# Shaping a minibinder against a KEOPS Pcc1-like subunit

The surface this binder covers runs from an exposed loop, past a short helical stretch bearing two leucines, to a strand that mixes greasy and charged residues. It belongs to a KEOPS complex Pcc1-like subunit from unclassified Halobacteriales.

Target sequence: MMILHKTRGDQHATERTFRVRTAIRVPRNDGSELLADATRRVETTEGVDSAEVVELHGVDPGLSATTVRLEIRVDAKLEVAVLERRLADAPGVETVGNVERE

Starting minibinder, 90 residues: SEEELIERYERILVELFSFIEERLRRERRRGASPAALRRRARSAFREILRFIRLLAPRSPRAARRAYRLFIIRRREARRRIFPEIPPLSQ

Backbone model:
């Protein structure tokens, strides 16, 4: 009698690692730590499993806010386009650029 | 290049300290206690150090230069924000 092997389920949702360049605004009159607050906004984005700052690219003062430009390594089970869109919609995230899968 | 990293971090440190000092001065004007200001300053300085340490695997030389500048800027910022810490023996 031949035993049929069923492969149950789909492939696991694929965890992917991305390099993301982003500019995040932190209001001058409010907010907590400049850099920690910026990192948290990425970490708390829906579908992001973890975020780790790899590099600082700049800190730019403005009239109402200071913009922090960062390069962040992001782990998520998302397609590039979805990650880009969700990061761009996150509070304080001004730009999202150069989202590249590692 | 290593020189580009050094220049970048020098610019970043200038702007980070400017941000921190302006914020602490504003909080002092709004009545924040000296203890609260010191705690906030320590937290901010630790965060800057964390990012300098991220540089070390990429360029130990650039990280050392950034650290030296950080120490100088921190001393200057403390002097400007907390100008009078009387010695116990005064």
């Amino acid at each position: 009698m031949m035993i049929l092997h069923k492969t149950r389920g789909d492939q696991h949702a694929t965890e992917r690692t991305f390099r993301v360049r982003t500019a995040i605004r932190v209001p001058r009159n409010d907010g907590s730590e400049l850099l920690a607050d910026a990192t948290r906004r990425v970490e708390t984005t829906e579908g992001v499993d973890s975020a780790e700052v790899v590099e600082l690219h700049g800190v730019d003062p403005g009239l109402s806010a200071t913009t922090v430009r960062l390069e962040i390594r992001v782990d998520a089970k998302l397609e590039v386009a979805v990650l880009e869109r969700r990061l761009a919609d996150a509070p304080g995230v001004e730009t999202v650029g150069n989202v590249e899968r590692e | 290049s290593e020189e580009e990293l050094i220049e970048r971090y020098e610019r970043i440190l200038v702007e980070l300290f400017s941000f921190i000092e302006e914020r602490l001065r504003r909080e002092r004007r709004r009545g924040a206690s000296p203890a609260a200001l010191r705690r906030r300053a320590r937290s901010a300085f630790r965060e800057i150090l964390r990012f300098i340490r991220l540089l070390a695997p990429r360029s130990p030389r650039a990280a050392r230069r950034a650290y030296r500048l950080f120490i100088i800027r921190r001393r200057e910022a403390r002097r400007r924000i907390f100008p009078e810490i009387p010695p116990l023996s005064q």

All structures and binding outcomes here come from computation, and none from measurement.

The binder meets the target with its first two helices. Its Ile12, Leu16 and Phe51 lie along the target strand from Val53 to Val59, while its Glu22, Arg23 and Arg26 face the target loop from Arg28 to Ser32. Each trial changes the current lead, initially the starting design, and is compared with it. Residues belong to the binder unless identified as the target's.

## Trial 1

Leu16Glu is predicted to impair binding severely. Leu16, on helix 1, rests against target Val59, and with glutamate there the binder has no reliable placement. Burying a charge against a greasy neighbour is the likely cost. The starting design remains the current lead.

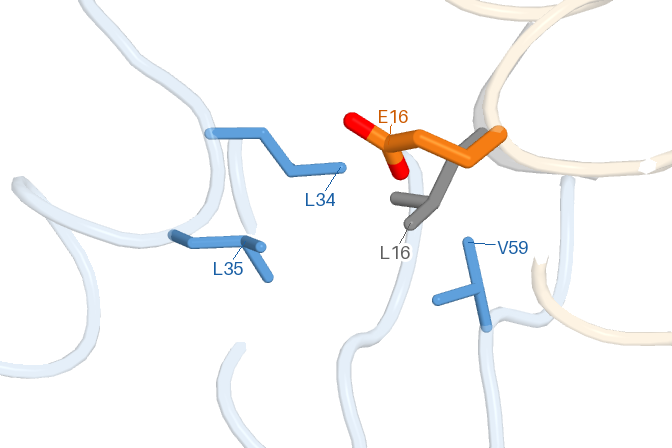
Leu16Glu laid onto the earlier pose near target Leu34, Leu35 and Val59, with the old side chain gray, the new one orange and target residues blue. In every panel, a dashed line is a polar contact in that particular model; the description keeps to bonds found in a majority of the models.

## Trial 2

With Ile12Val + Phe19Asn + Phe51Asp, predicted binding is greatly reduced, and no dependable complex emerges. In the current lead, Ile12 covers target Leu56, His57 and Gly58, Phe19 meets target Leu34 and Thr66, and Phe51 touches target Leu35, Val53 and Leu56. Three hydrophobic side chains shrink or turn polar together, so the blame cannot be divided. All are dropped.

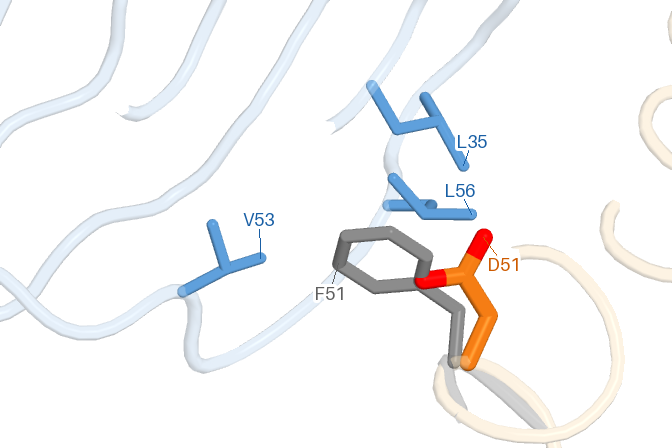
Phe51Asp overlaid on the earlier pose, with target Leu35, Val53 and Leu56.

## Trial 3

Glu47Tyr brings a large drop in predicted binding. Glu47, on helix 2, leans on target Leu35 and hydrogen-bonds to the backbone of target Ala36. The variant's position is uncertain, perhaps because a rigid aromatic ring cannot fit so close to the target's backbone. Glutamate stays.

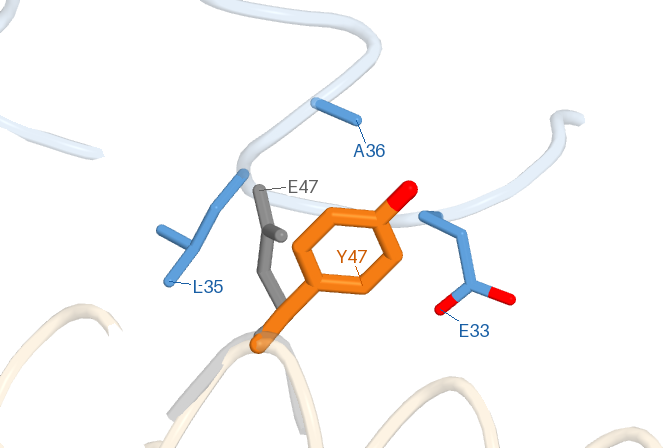
Glu47Tyr overlaid on the earlier pose, with target Glu33, Leu35 and Ala36.

## Trial 4

Leu16Ala + Arg50Ala + Leu54Met is predicted to impair binding sharply and is discarded, with no clear docking arrangement. Of the original residues, Leu16 contacts target Val59, Leu54 only grazes target Val53 and Val54, and Arg50 has no lasting partner. That makes position 16 the natural suspect, though this trial cannot prove it.

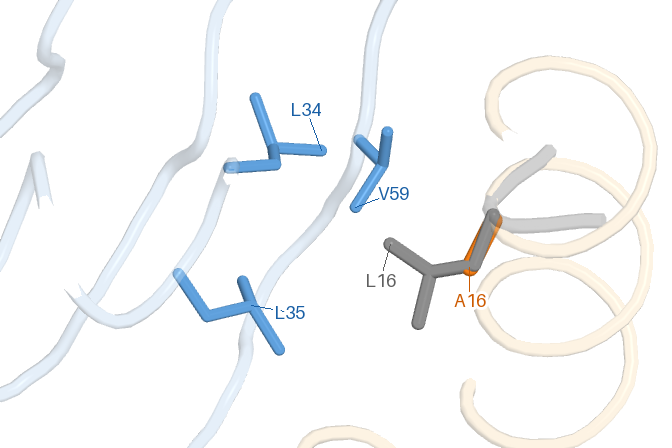
Leu16Ala from the triple variant, overlaid on the earlier pose with target Leu34, Leu35 and Val59.

## Trial 5

Leu16Ala alone leaves predicted binding greatly reduced. Again the binder finds no settled position, so this change is enough to account for trial 4. Alanine probably leaves a gap where leucine reached target Val59. Together with the glutamate result, this suggests that position 16 needs both bulk and nonpolar character. Leucine is retained.

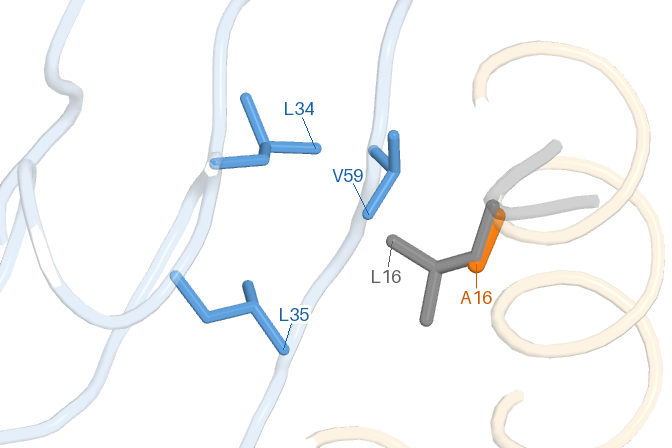
Leu16Ala as a single change, overlaid on the earlier pose with target Leu34, Leu35 and Val59.

## Trial 6

Leu16Met + Arg23Ser + Arg40Lys is predicted to improve binding. Met16 remains large and greasy, but lies against target Leu35 instead of Val59. Ser23 keeps the hydrogen bonds arginine made to the backbone of target Gly31 and Ser32, and Lys40, like its predecessor, only brushes that region. Phe19 gains contact with target Ser32, and Glu47 with target Glu33 and the Leu34 backbone.

A smaller residue at 23 may let the loop nestle closer, but the credit is shared. This variant becomes the current lead.

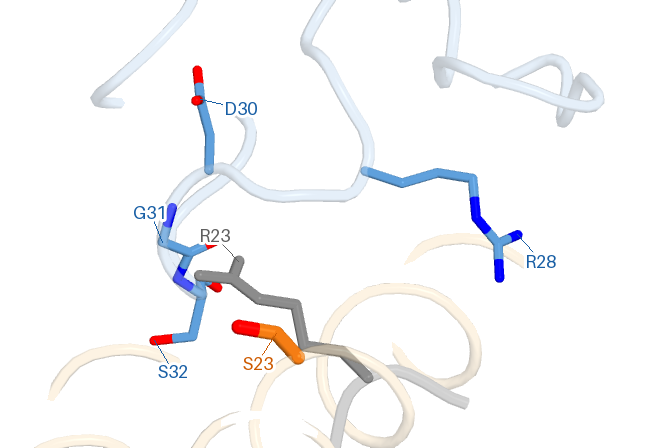
Arg23Ser beside target Arg28, Asp30, Gly31 and Ser32.

## Trial 7

Predicted binding falls steeply with Ile12Ser + Glu22Gln + Ala44Thr, and the complex is poorly defined. Serine removes the hydrophobic cover over target Leu56 and Gly58, glutamine cannot keep the salt bridge to target Arg28, and threonine adds a branch where Ala44 touches target Ser32. Any of these could matter, and none is kept.

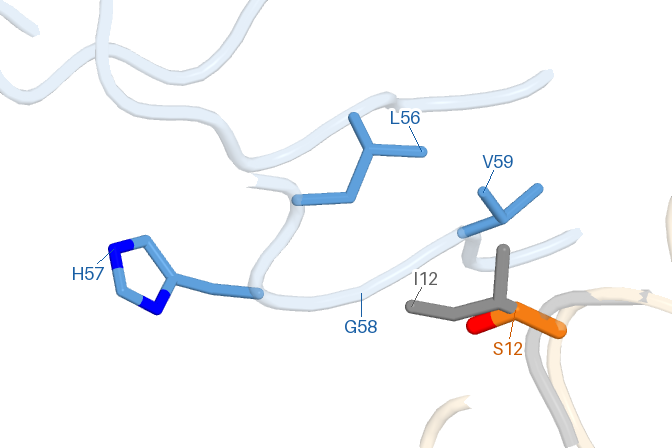
Ile12Ser overlaid on the earlier pose, with target Leu56, His57, Gly58 and Val59.

## Trial 8

Ile12Leu + Glu22Asp + Phe51Arg is predicted to impair binding heavily, leaving no trustworthy placement. Leucine reshapes the contact with target Leu56 and Gly58, and aspartate shortens the reach toward target Arg28. The most drastic change puts a charge where Phe51 meets target Leu56, a plausible but unisolated cause. The current lead stands.

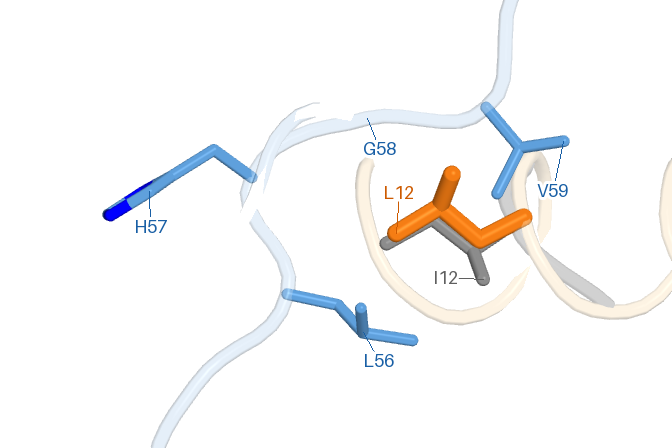
Ile12Leu overlaid on the earlier pose, with target Leu56, His57, Gly58 and Val59.

## Trial 9

For Ser23Asp + Ala44Val + Glu47Gln, predicted binding is much reduced, and the docking is unresolved. Ser23 and Ala44 both touch target Ser32, while Glu47 bonds to the target backbone from Leu34 to Ala36. Aspartate may be repelled by target Asp30, and valine may crowd the loop. Removing the like charge beside target Glu33 does not rescue the combination, which is set aside.

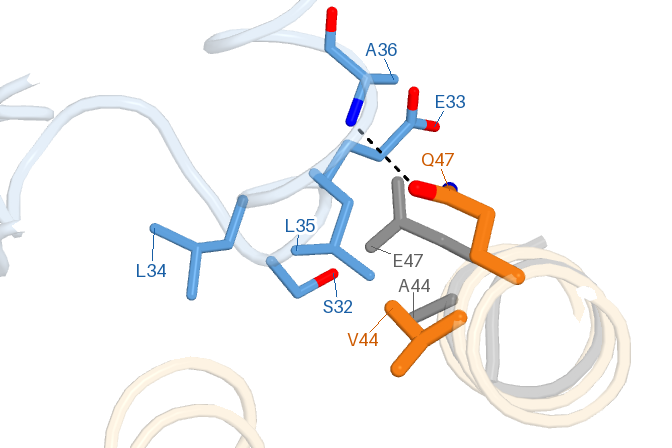
Glu47Gln and Ala44Val with the target stretch from Ser32 to Ala36.

## Trial 10

Ser18Arg + Ala41Leu + Arg73Leu is predicted to impair binding. These positions, one on each of the three helices, make no persistent target contact before or after, yet the binder docks differently. Their contacts do not explain the result, and the changes are left behind.

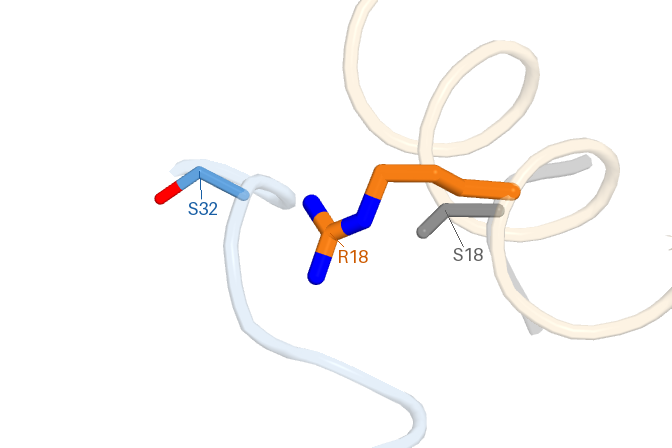
Ser18Arg with target Ser32, the old binder laid onto the new pose.

## Trial 11

Arg26His + Glu47Val + Phe51Val reduces predicted binding. His26 loses arginine's hydrogen bond to the backbone of target Arg28. Val47 gives up the backbone bonds at target Leu34 to Ala36 and touches target Ser32 instead, while Val51 still reaches target Leu56. The binder shifts, pulling Glu15 off target Val59 and Pro61, and Phe19 off target Ser32. The cost seems spread across the interface, and the current lead is unchanged.

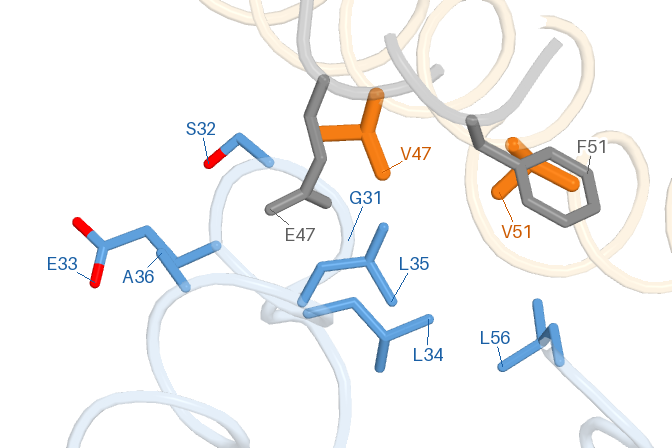
Glu47Val and Phe51Val with target Gly31 to Ala36 and Leu56.

## Trial 12

With Ile12Leu + Ala44Glu + Glu47Lys, predicted binding is severely reduced and no convincing complex forms. Lysine might seem a good partner for target Glu33, but Glu44 brings a new negative charge to the same area, where alanine sat against target Ser32. Leu12 also alters the fit on target Leu56 and Gly58. The effects cannot be separated, and all three are dropped.

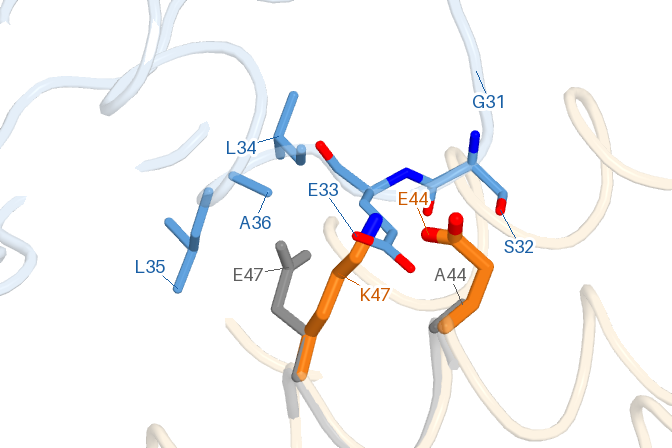
Glu47Lys and Ala44Glu overlaid on the earlier pose, with target Gly31 to Ala36.

## Trial 13

Phe19His + Glu27Leu + Ala44Asn is predicted to improve binding greatly. His19 preserves the ring contacts with target Leu34 and Thr66, adds a hydrogen bond to that threonine and reaches target Arg28. Leu27 lies against target Asp30, where glutamate had no stable contact and may have been repelled. Asn44 hydrogen-bonds to the backbone of target Gly31 and touches target Glu33.

Met16 also gains target Leu34, and Glu22 and Ser23 close against target Arg28. Uncharged side chains appear to suit this acidic loop, though no single change can claim the gain. This is the new current lead.

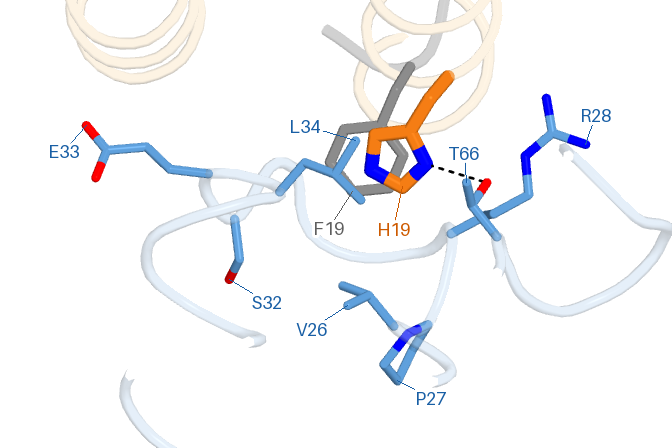
Phe19His among target Val26, Pro27, Arg28, Ser32, Glu33, Leu34 and Thr66.

## Trial 14

Predicted binding is reduced by Ser18Ile + Leu24His + Arg50Leu. Ile18 turns a glancing touch on target Pro61 into real packing, position 24 still skims target Gly31, and position 50 stays unengaged. His19 gains a bond to the target Ser32 backbone and Lys40 a salt bridge to target Glu33, while Ser23 loses its bond to the target Asp30 backbone. This mixed picture offers no clear cause, and the variant is not kept.

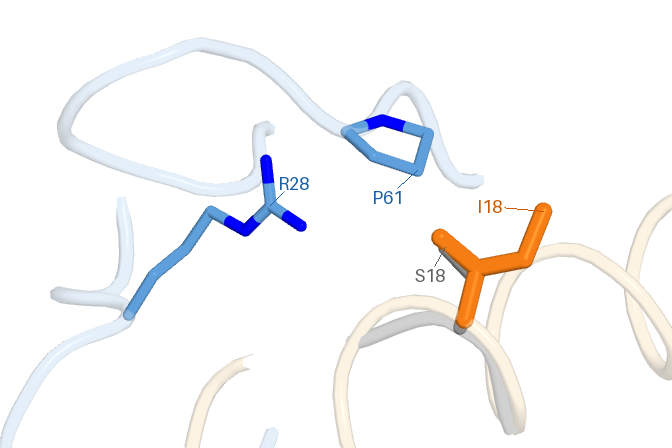
Ser18Ile beside target Arg28 and Pro61.

## Trial 15

Glu15Tyr is predicted to impair binding strongly. Tyrosine lies on target Val59 and Pro61 just as glutamate does, and a few new contacts appear nearby. However, Tyr9 loses a hydrogen bond to target Glu55, Ser23 loses one to the target Asp30 backbone, and Arg26 comes off target Arg28. The ring may nudge helix 1 enough to loosen contacts on both sides. Glu15 stays.

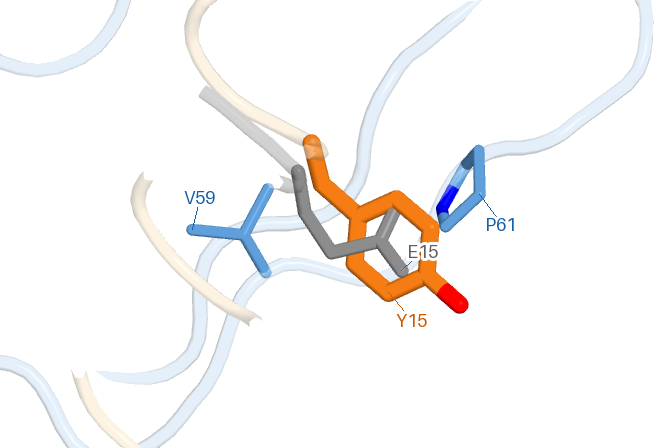
Glu15Tyr against target Val59 and Pro61.

## Trial 16

With Glu47Gly, predicted binding is improved. Glycine surrenders the backbone hydrogen bonds to target Leu34, Leu35 and Ala36, but also removes a negative charge beside target Glu33. Arg50 now reaches target Leu35, Leu54 settles on target Val54, and His19 bonds to the target Ser32 backbone. Contacts from Arg8 to target Glu55, Arg26 to target Arg28 and Ser43 to target Glu33 are lost.

Charge relief may help, but the glutamine, valine, lysine and tyrosine variants also removed that negative charge and fared worse, albeit mostly alongside other changes. Extra room for helix 2 is an explanation that fits them all. The glycine variant becomes the current lead.

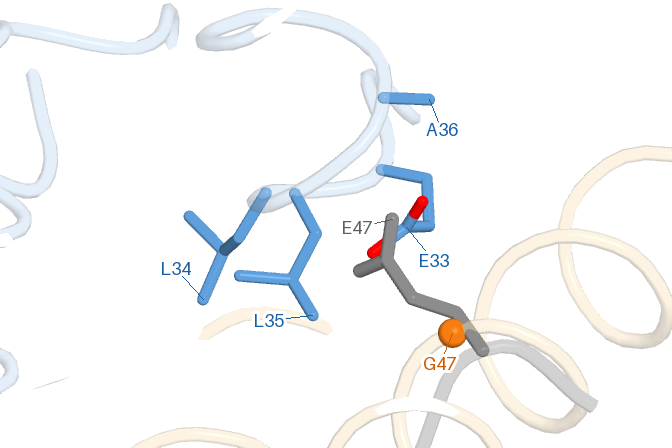
Glu47Gly beside target Glu33, Leu34, Leu35 and Ala36.

## Trial 17

Lys40Glu causes a large loss of predicted binding. Lys40 rests on target Gly31, between the acidic Asp30 and Glu33, whereas glutamate hardly reaches it. Arg26 regains target Arg28, but His19 loses its bond to the target Ser32 backbone, and Ser23 its bonds to the target Asn29 and Asp30 backbone. Charge repulsion probably pushes the loop away, so lysine is retained.

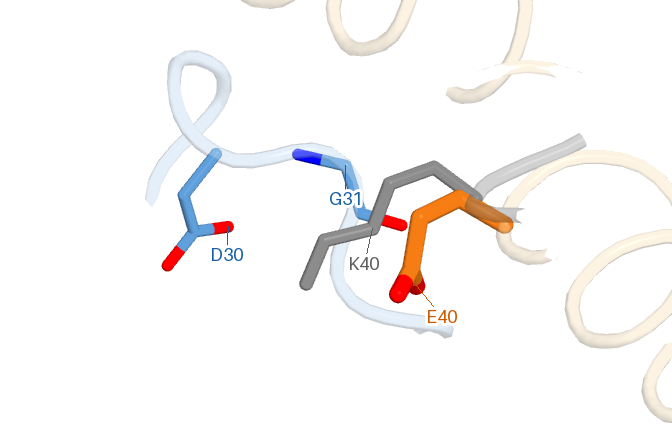
Lys40Glu beside target Asp30 and Gly31.

## What this target wants

The best design is that of trial 16, carrying Leu16Met + Phe19His + Arg23Ser + Glu27Leu + Arg40Lys + Ala44Asn + Glu47Gly. Its predicted binding is far better than the starting design's, and its interface is modelled with confidence.

Final sequence: SEEELIERYERILVEMFSHIEESLRRLRRRGASPAALRRKARSNFRGILRFIRLLAPRSPRAARRAYRLFIIRRREARRRIFPEIPPLSQ

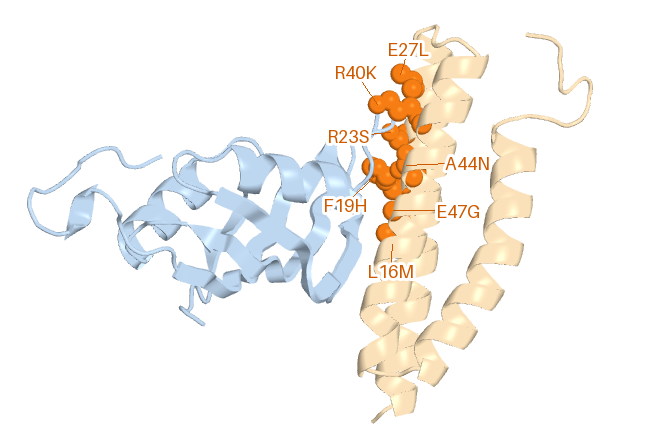
The final complex, with the target pale blue, the binder pale orange and side chains that differ from the start as orange spheres.

The predictions favor a hydrophobic centre, with Ile12, Met16 and Phe51 gathered around target Leu56, and Leu54 on target Val54. Position 16 needs a large nonpolar side chain. The evidence at 12 and 51 is less direct, since they only changed in combinations. At the edges, Glu15 covers target Val59 and Pro61, Arg50 pairs with target Glu33, and Arg58 with target Glu55.

Along the target loop, the predictions favor neutral hydrogen-bonding residues. Ser23 and Asn44 hold its backbone, and His19 bonds to both the target Ser32 backbone and target Thr66. Leu27 and a positive residue at 40 flank the loop, while position 47 does best with no side chain at all.

The changes to avoid, by the same predictions, are alanine or glutamate at 16, tyrosine at 15 or 47, and negative charge facing the acidic loop, most clearly at 40.